Designing a nanobody against a RimI-like acetylase

The binder covers a largely nonpolar patch where a helix meets several strands and loops on the ribosomal protein S18 acetylase RimI-like enzyme from Kineosporiaceae. Leucines, prolines, valines and a phenylalanine make up much of this surface, with a glutamate on the helix among them.

The target sequence is: MSVLRPAVPDDAPALAAVHVAGWRAGYRGLVRDDYLDALDPSAREARWRTTASGPDGVLVVEEDGALVALCAFGPCRDDDLPDEAGEVRSLYVLPEHWGTGVGGRLLAAATAELLAVGADEPPVLWALTGNTRARRFYERRGWHPDGTTRVVERAELDGVPAVTFPEVRHRLTAAGAQE

The starting binder, a nanobody (VHH) of 126 residues, is: EVQLVESGGGLVQPGGSLRLSCAASGRTSSIRNMAWYRQAPGKGRELVAGITRAGIAGYADSVKGRFTISRDNAKNTLYLQMNSLRPEDTAVYYCVAATKKSGWGNWFAEGAFDYWGQGTLVTVSS

Modelled complex:
Amino acid sequence: MSVLRPAVPDDAPALAAVHVAGWRAGYRGLVRDDYLDALDPSAREARWRTTASGPDGVLVVEEDGALVALCAFGPCRDDDLPDEAGEVRSLYVLPEHWGTGVGGRLLAAATAELLAVGADEPPVLWALTGNTRARRFYERRGWHPDGTTRVVERAELDGVPAVTFPEVRHRLTAAGAQE
Amino acid sequence: EVQLVESGGGLVQPGGSLRLSCAASGRTSSIRNMAWYRQAPGKGRELVAGITRAGIAGYADSVKGRFTISRDNAKNTLYLQMNSLRPEDTAVYYCVAATKKSGWGNWFAEGAFDYWGQGTLVTVSS
């Protein structure tokens, strides 16, 4: 049975597991292997518990009682856009559920929540520049590069050096009607 | 500026069903999330179920699988279908609505709701 729902703080262990699994599967070849291999779900539980208790949105999909996907979203944090703009901050689907429509359901639901409060500014998301599968997924759903790029740094993990990677910002367009 | 009026409460035997309705009026375009809260005699208020404007629903563990929340944004009406009722479901049920922007993550917490109906009594008794 498939359920899309808000996350709760007790989801924190499962959120951390989906987050790490999503990074390992989705960013292989884009982020250094030693960094991906060093990720530890247990080290991320407290942050997910805080996020699920906080002002930003987190949606999950359960399949037969197990979390298989997450989407985090909230106010846009980019300096060049008004605070009214929303942002899809994370979207991770366990690899065995890729191509099943779960990611599209989550993205549509998060987008609807971002738009429901009367924001006139199109929401944003950032995708790794080299992640062609994810970028195609977003573009098929009306999210298009807006010409803005950045380089993101993630801090070192216990003896594993920091990583950096380039990202491209996407905006939702009015022509991006969903199936 | 928003008014909420509940209906559909009453006396029902265990195992029975009721459907609660809540009609919203006034500045209904400002309504974001809605929910049902309940208060049993001698107890504090507790969330039963909530639903966002976009239709994302959440339920208290005690009602999962038995209760269904829904809303009709065009009619400004919130519903709660209550099946397999138990004596412990006896309470005053309140329709609540949030209009203030408090972030996307305050879902259905009691402090997120700035409008409360007067409540409708549900009694489950053999």

All structures and binding effects here are model predictions, and experiments might show something different. Residues are numbered sequentially along each chain, not by an antibody scheme. Each variant is made from, and compared with, the best design so far, called the working design.

Binder G105, in CDR3, shares a backbone-to-backbone hydrogen bond with target P55. Could G105H weaken the interaction with the target?

Yes, it is predicted to weaken it. The variant cannot be placed reliably on the target, so its contacts are unknown. Glycine has no side chain and allows backbone shapes that other residues resist, so histidine may crowd the target loop or distort the turn that makes the hydrogen bond. G105 stays.

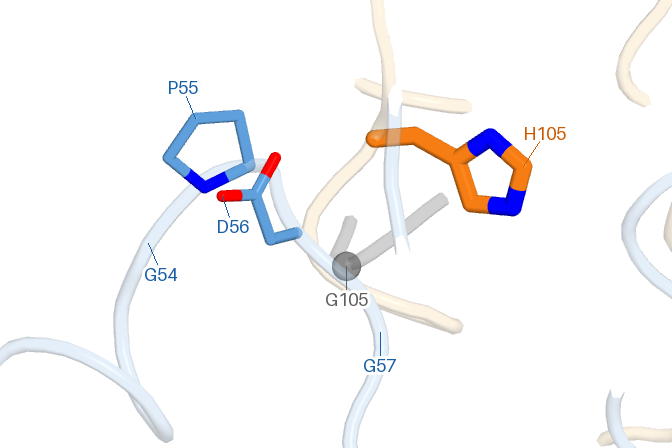
G105H laid onto the earlier design's pose near target G54, P55, D56 and G57, with the old residue in gray, the new side chain in orange and target residues in blue. These views use one predicted model apiece and draw its polar contacts as dashes; the text follows the consensus of the predictions, so the two can differ.

Binder K101, also in CDR3, has no consistent contact with the target. Would the K101F variant bind better or worse than the working design?

Better, according to the prediction. The new phenylalanine rests against V117 on the target helix. A nonpolar ring probably covers this valine more effectively than a flexible, charged lysine can. K101F is carried forward.

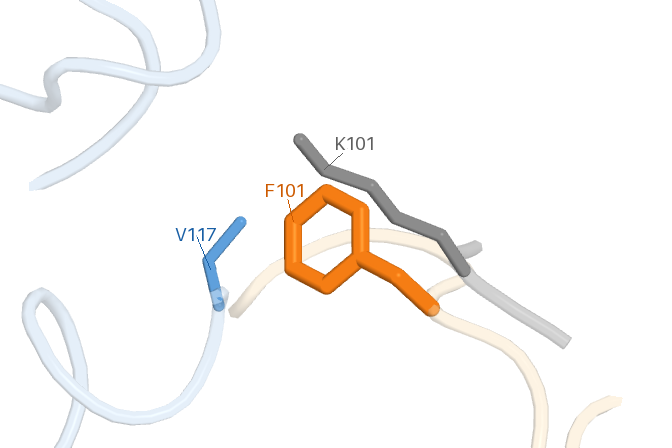
K101F beside target V117.

Binder W104, in CDR3, lies against target F73, G74, P75, E113, L114 and V117, and hydrogen-bonds to the backbones of P55 and E113. What effect does W104K have on affinity?

Predicted affinity falls sharply, and no dependable bound arrangement emerges. Lysine probably cannot fill the space of the broad indole ring, and it would bring a charge into mostly nonpolar surroundings. The working design keeps W104.

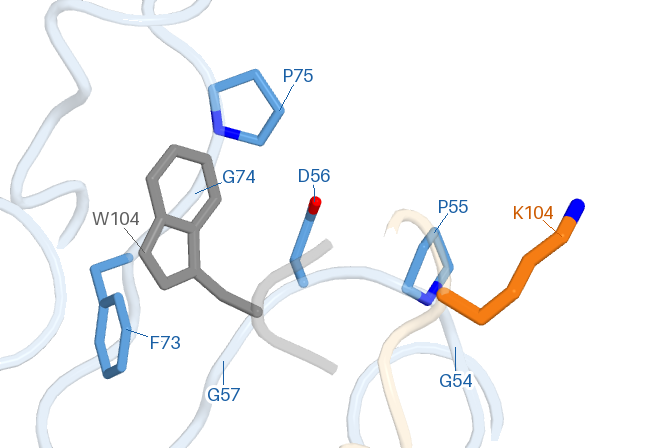
W104K laid onto the earlier design's pose, with target G54 to G57 and F73 to P75.

Binder I56, in CDR2, touches target L4, P6, L59 and E113. Does binding go down after I56W?

Yes, computed binding goes down a long way. The model finds no convincing placement for this variant. Tryptophan is hydrophobic like isoleucine but much larger, which suggests that room against the target strands is limited. The edit is dropped.

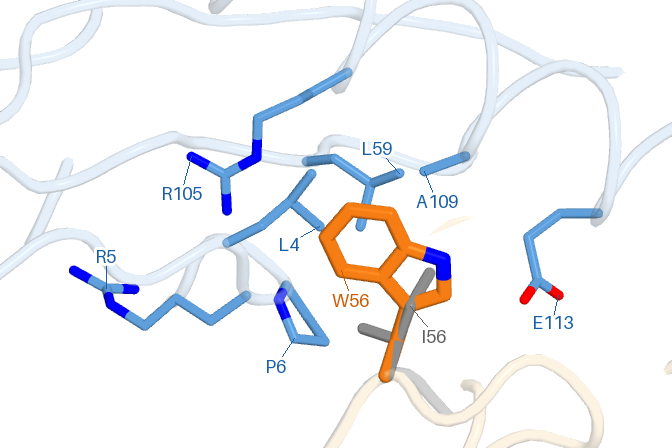
I56W laid onto the earlier design's pose, among target residues including L4, P6, L59 and E113.

Binder R32, in CDR1, only grazes target A116 and V117. Does R32Y make this a weaker binder?

No, it is predicted to make a stronger one. The tyrosine sits against target V117 and hydrogen-bonds to its backbone. Elsewhere, binder R53 gains contact with target A116, and binder K64 is no longer near the like charge of target R5. A ring with a hydroxyl plausibly suits both the valine's side chain and its backbone, though the other shifts may contribute. R32Y joins K101F in the working design.

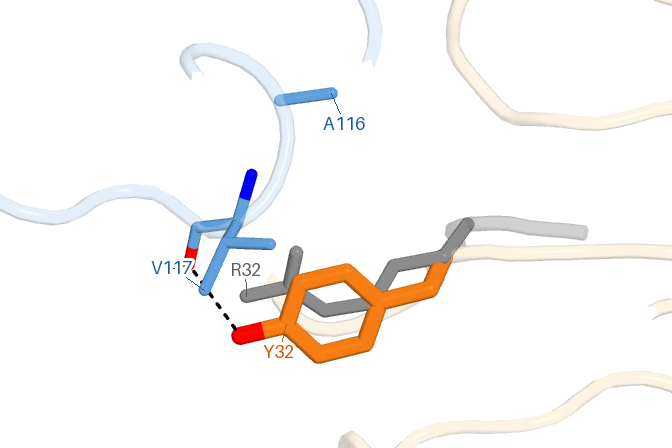
R32Y beside target A116 and V117.

Binder T52, in CDR2, both hydrogen-bonds to target E113 and rests against it. What happens to binding in the T52S variant?

It is expected to stay about level. Serine keeps the hydrogen bond but loses the packing, while binder I56 picks up a contact with target L59 that is absent from the current working design's model. The hydroxyl common to both residues seems to matter more than threonine's methyl group. With no clear gain, T52 stays.

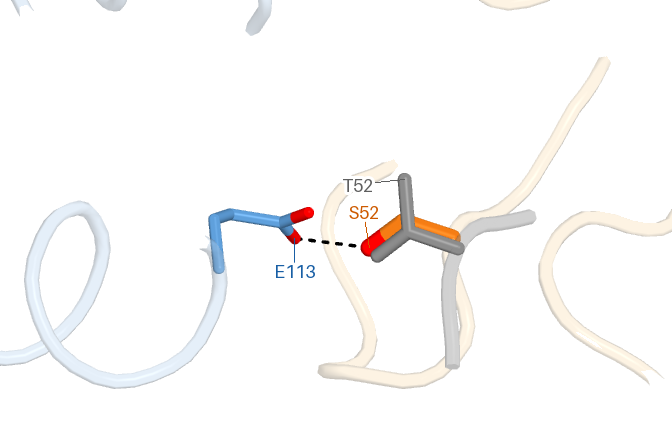
T52S beside target E113.

In the working design as now modelled, binder I56 touches target P6 and E113. Could I56V weaken the interaction?

That is unlikely, as it is predicted to strengthen it. Although one carbon smaller, valine meets target L4 and L59 as well as P6 and E113. The gain comes despite binder Y32 losing its hydrogen bond to target V117 and binder W107 losing contact with target E113. A compact branched side chain may settle more easily here, which agrees with the poor result for tryptophan. Isoleucine reaches the same residues in earlier models, however, so contacts alone do not explain the difference. I56V is carried forward.

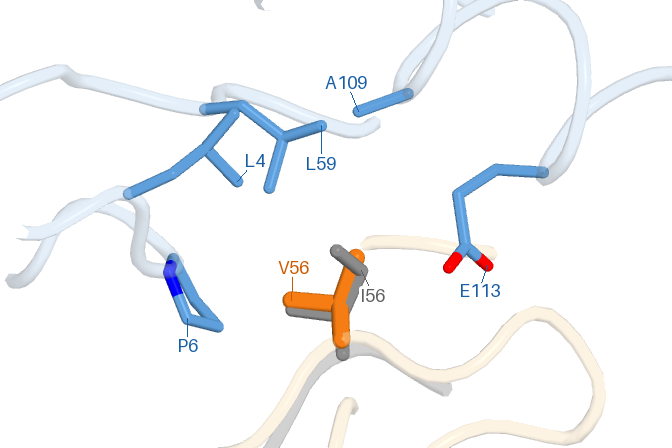
I56V with target L4, P6, L59, A109 and E113.

The binder's own A112, in CDR3, makes no lasting contact with the target. Would the A112V variant bind better or worse than the working design?

Neither, as predicted binding is about the same. Valine does not engage the target either, so the extra bulk probably falls outside the interface. The edit is not kept.

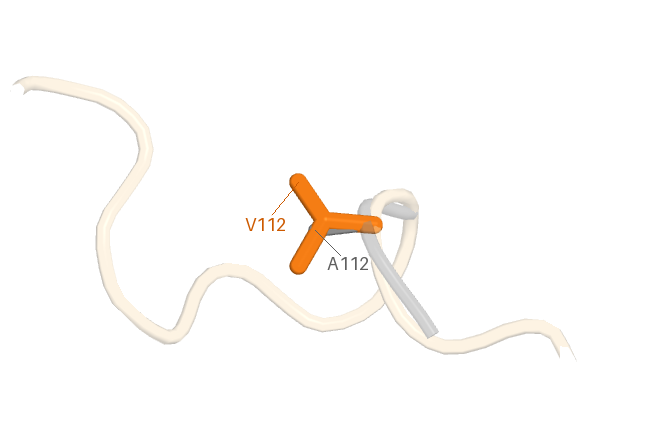
Binder edit A112V, with no target residue close enough to be drawn.

Binder V56 nestles against target L4, P6, L59 and E113. How does V56W affect affinity?

Computed affinity decreases greatly. Tryptophan touches target R5 and P6, giving up L4, L59 and E113. New contacts elsewhere, from binder W104 to target D56 and G57 and from binder W107 to target E113, do not compensate. As with I56W, the ring seems too large to sit where the smaller branched residues do. V56 stays.

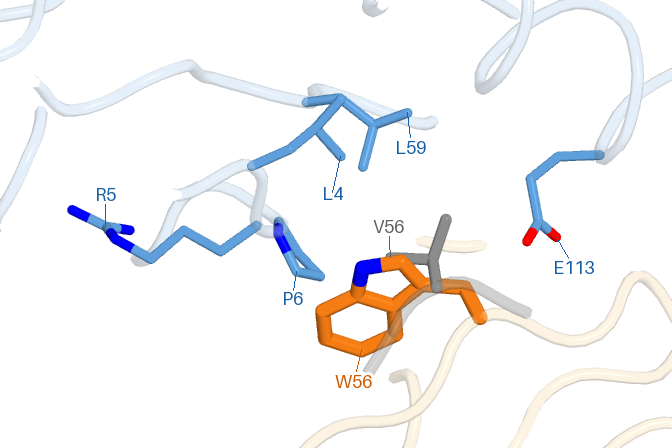
V56W with target L4, R5, P6, L59 and E113.

Binder W104 still reaches from target F73, G74 and P75 to E113, L114 and V117, with hydrogen bonds to the P55 and E113 backbones. After W104Y, does binding go down?

Yes, modelled binding goes down. Tyrosine keeps the bond to target P55 and most of the packing, and adds target D56, but loses both the contact and the hydrogen bond with E113. Binder W107 now touches target E113, while binder Y32 comes away from target V117. The penalty is milder than for lysine, suggesting that an aromatic ring does part of the job and that tryptophan's greater span and ring NH do the rest. W104 is retained.

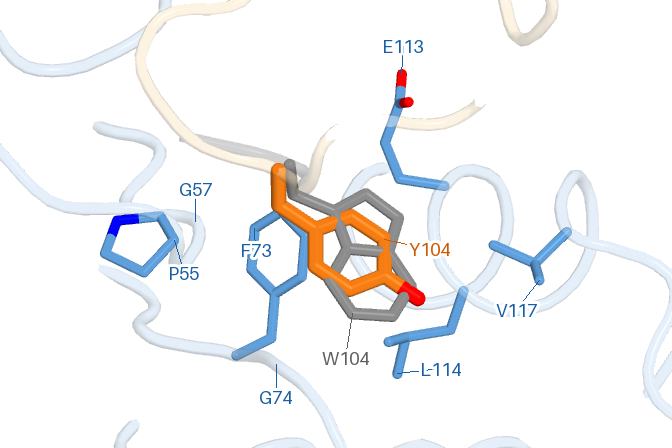
W104Y among target residues including P55, F73, E113, L114 and V117.

Binder G55, in CDR2, just brushes target E113. Does G55R make the nanobody a weaker binder?

No, predicted binding is essentially unchanged. The arginine finds no stable partner on the target, despite the opposite charge on nearby E113. It probably points into solvent, where it neither helps nor hinders. G55 stays.

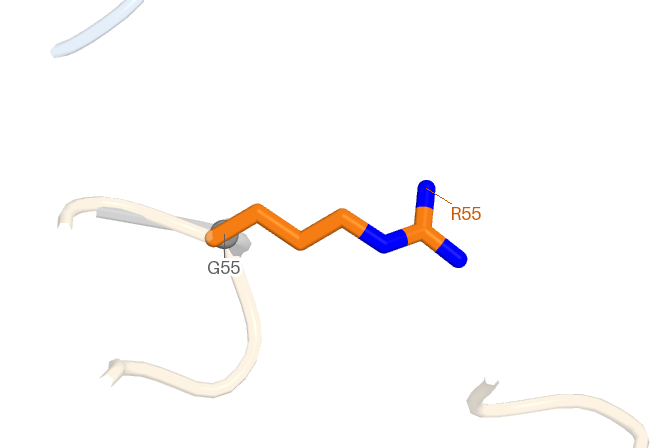
G55R, with no target residue near enough to be shown.

Binder F101 leans on target V117. What happens to binding in the F101R variant?

It is expected to go down. Arginine still touches target V117, but binder Y32 no longer does. Together with the earlier lysine at this position, this suggests that the valine is better covered by an aromatic ring than by a long, positively charged chain. F101 is kept.

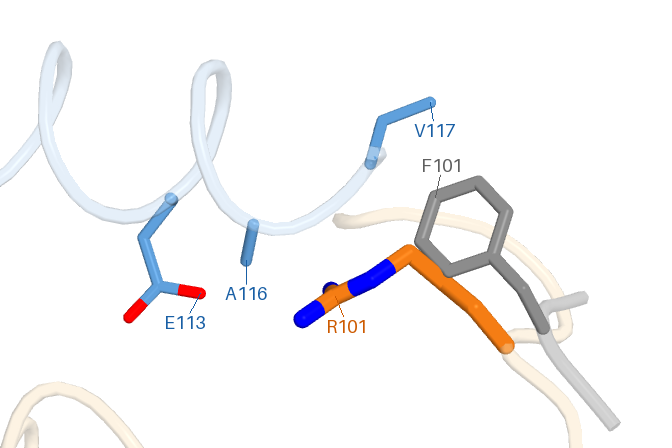
F101R with target E113, A116 and V117.

Binder F108, in CDR3, makes only glancing contact with target P6. Could F108V weaken the interaction?

Yes, the prediction is a weaker interaction. Valine has no consistent target contact, and binder Y32 loses its contact with target V117. So faint a direct contact hardly explains the result. The phenylalanine may instead support the shape of CDR3, though that is conjecture. F108 stays.

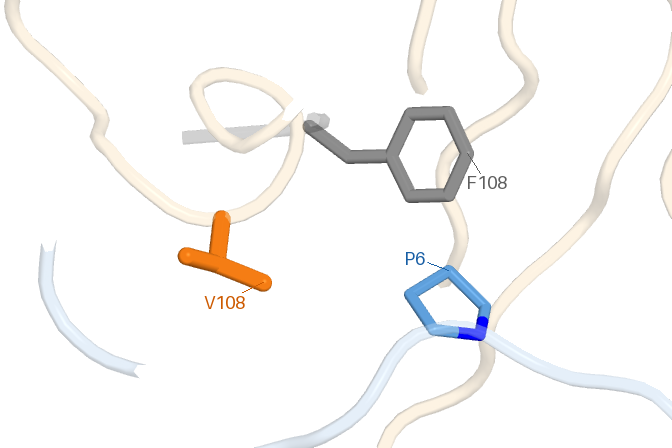
F108V near target P6.

Binder A54, in CDR2, sits against A112 and E113 of the target helix. Would the A54R variant bind better or worse than the working design?

Far worse, by prediction, and with no trustworthy bound structure. Arginine could in principle pair with the glutamate, but alanine lies so close to the helix that a long side chain probably has nowhere to go. The same residue is tolerated next door at binder position 55, so the direction a side chain points appears to matter. A54 is retained.

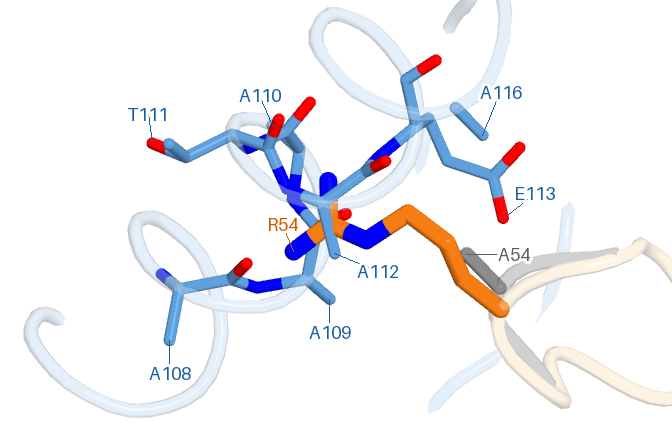
A54R laid onto the earlier design's pose, beside target A108 to E113 and A116.

Binder V56 contacts the nonpolar L4, P6 and L59 of the target, along with its E113. What does V56R do to affinity?

Predicted affinity drops steeply, and the model cannot settle on how the variant would sit. Arginine would put both length and charge against a mostly hydrophobic spot. With valine favored over isoleucine, and tryptophan far behind both, this position seems to need something small and nonpolar. V56 stays.

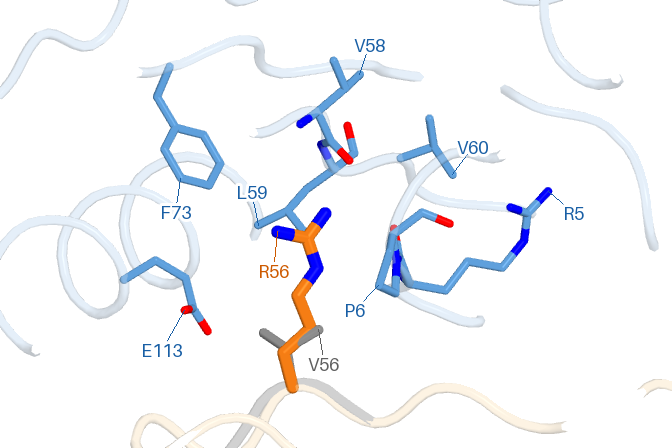
V56R laid onto the earlier design's pose, among target residues including R5, P6, L59 and E113.

The best design overall carries R32Y, I56V and K101F. It is predicted to bind far better than the starting nanobody, and its interface is modelled with moderate confidence.

Its sequence is: EVQLVESGGGLVQPGGSLRLSCAASGRTSSIYNMAWYRQAPGKGRELVAGITRAGVAGYADSVKGRFTISRDNAKNTLYLQMNSLRPEDTAVYYCVAATKFSGWGNWFAEGAFDYWGQGTLVTVSS

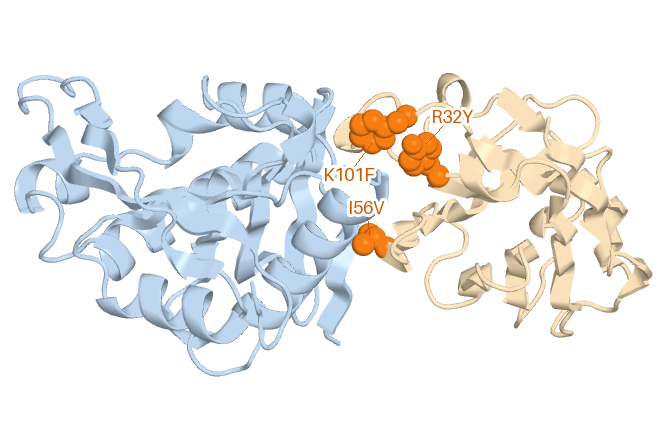
The whole final complex, with the target in pale blue, the binder in pale orange and the side chains changed by R32Y, I56V and K101F as orange spheres.

What does this target want from a binder? The predictions favor a tryptophan at binder position 104, bridging the target helix and the stretch from F73 to P75, followed by a glycine at 105, with both backbones hydrogen-bonded to target P55. They also favor aromatic rings over long positive side chains at binder positions 32 and 101, around target V117. Binder W107 covers target P6, L59 and F73, though no variant tests it, and binder F108 is preferred to valine despite its marginal contact.

In CDR2 the predictions favor small side chains: valine at 56 against target L4, P6 and L59, alanine at 54 against the helix, and threonine or serine at 52 to hydrogen-bond with target E113. The edits tried at binder positions 55 and 112 make little difference. On these predictions, the changes to avoid are added bulk at binder positions 54, 56 and 105, positive charge against the nonpolar patches, and trading away the indole at 104.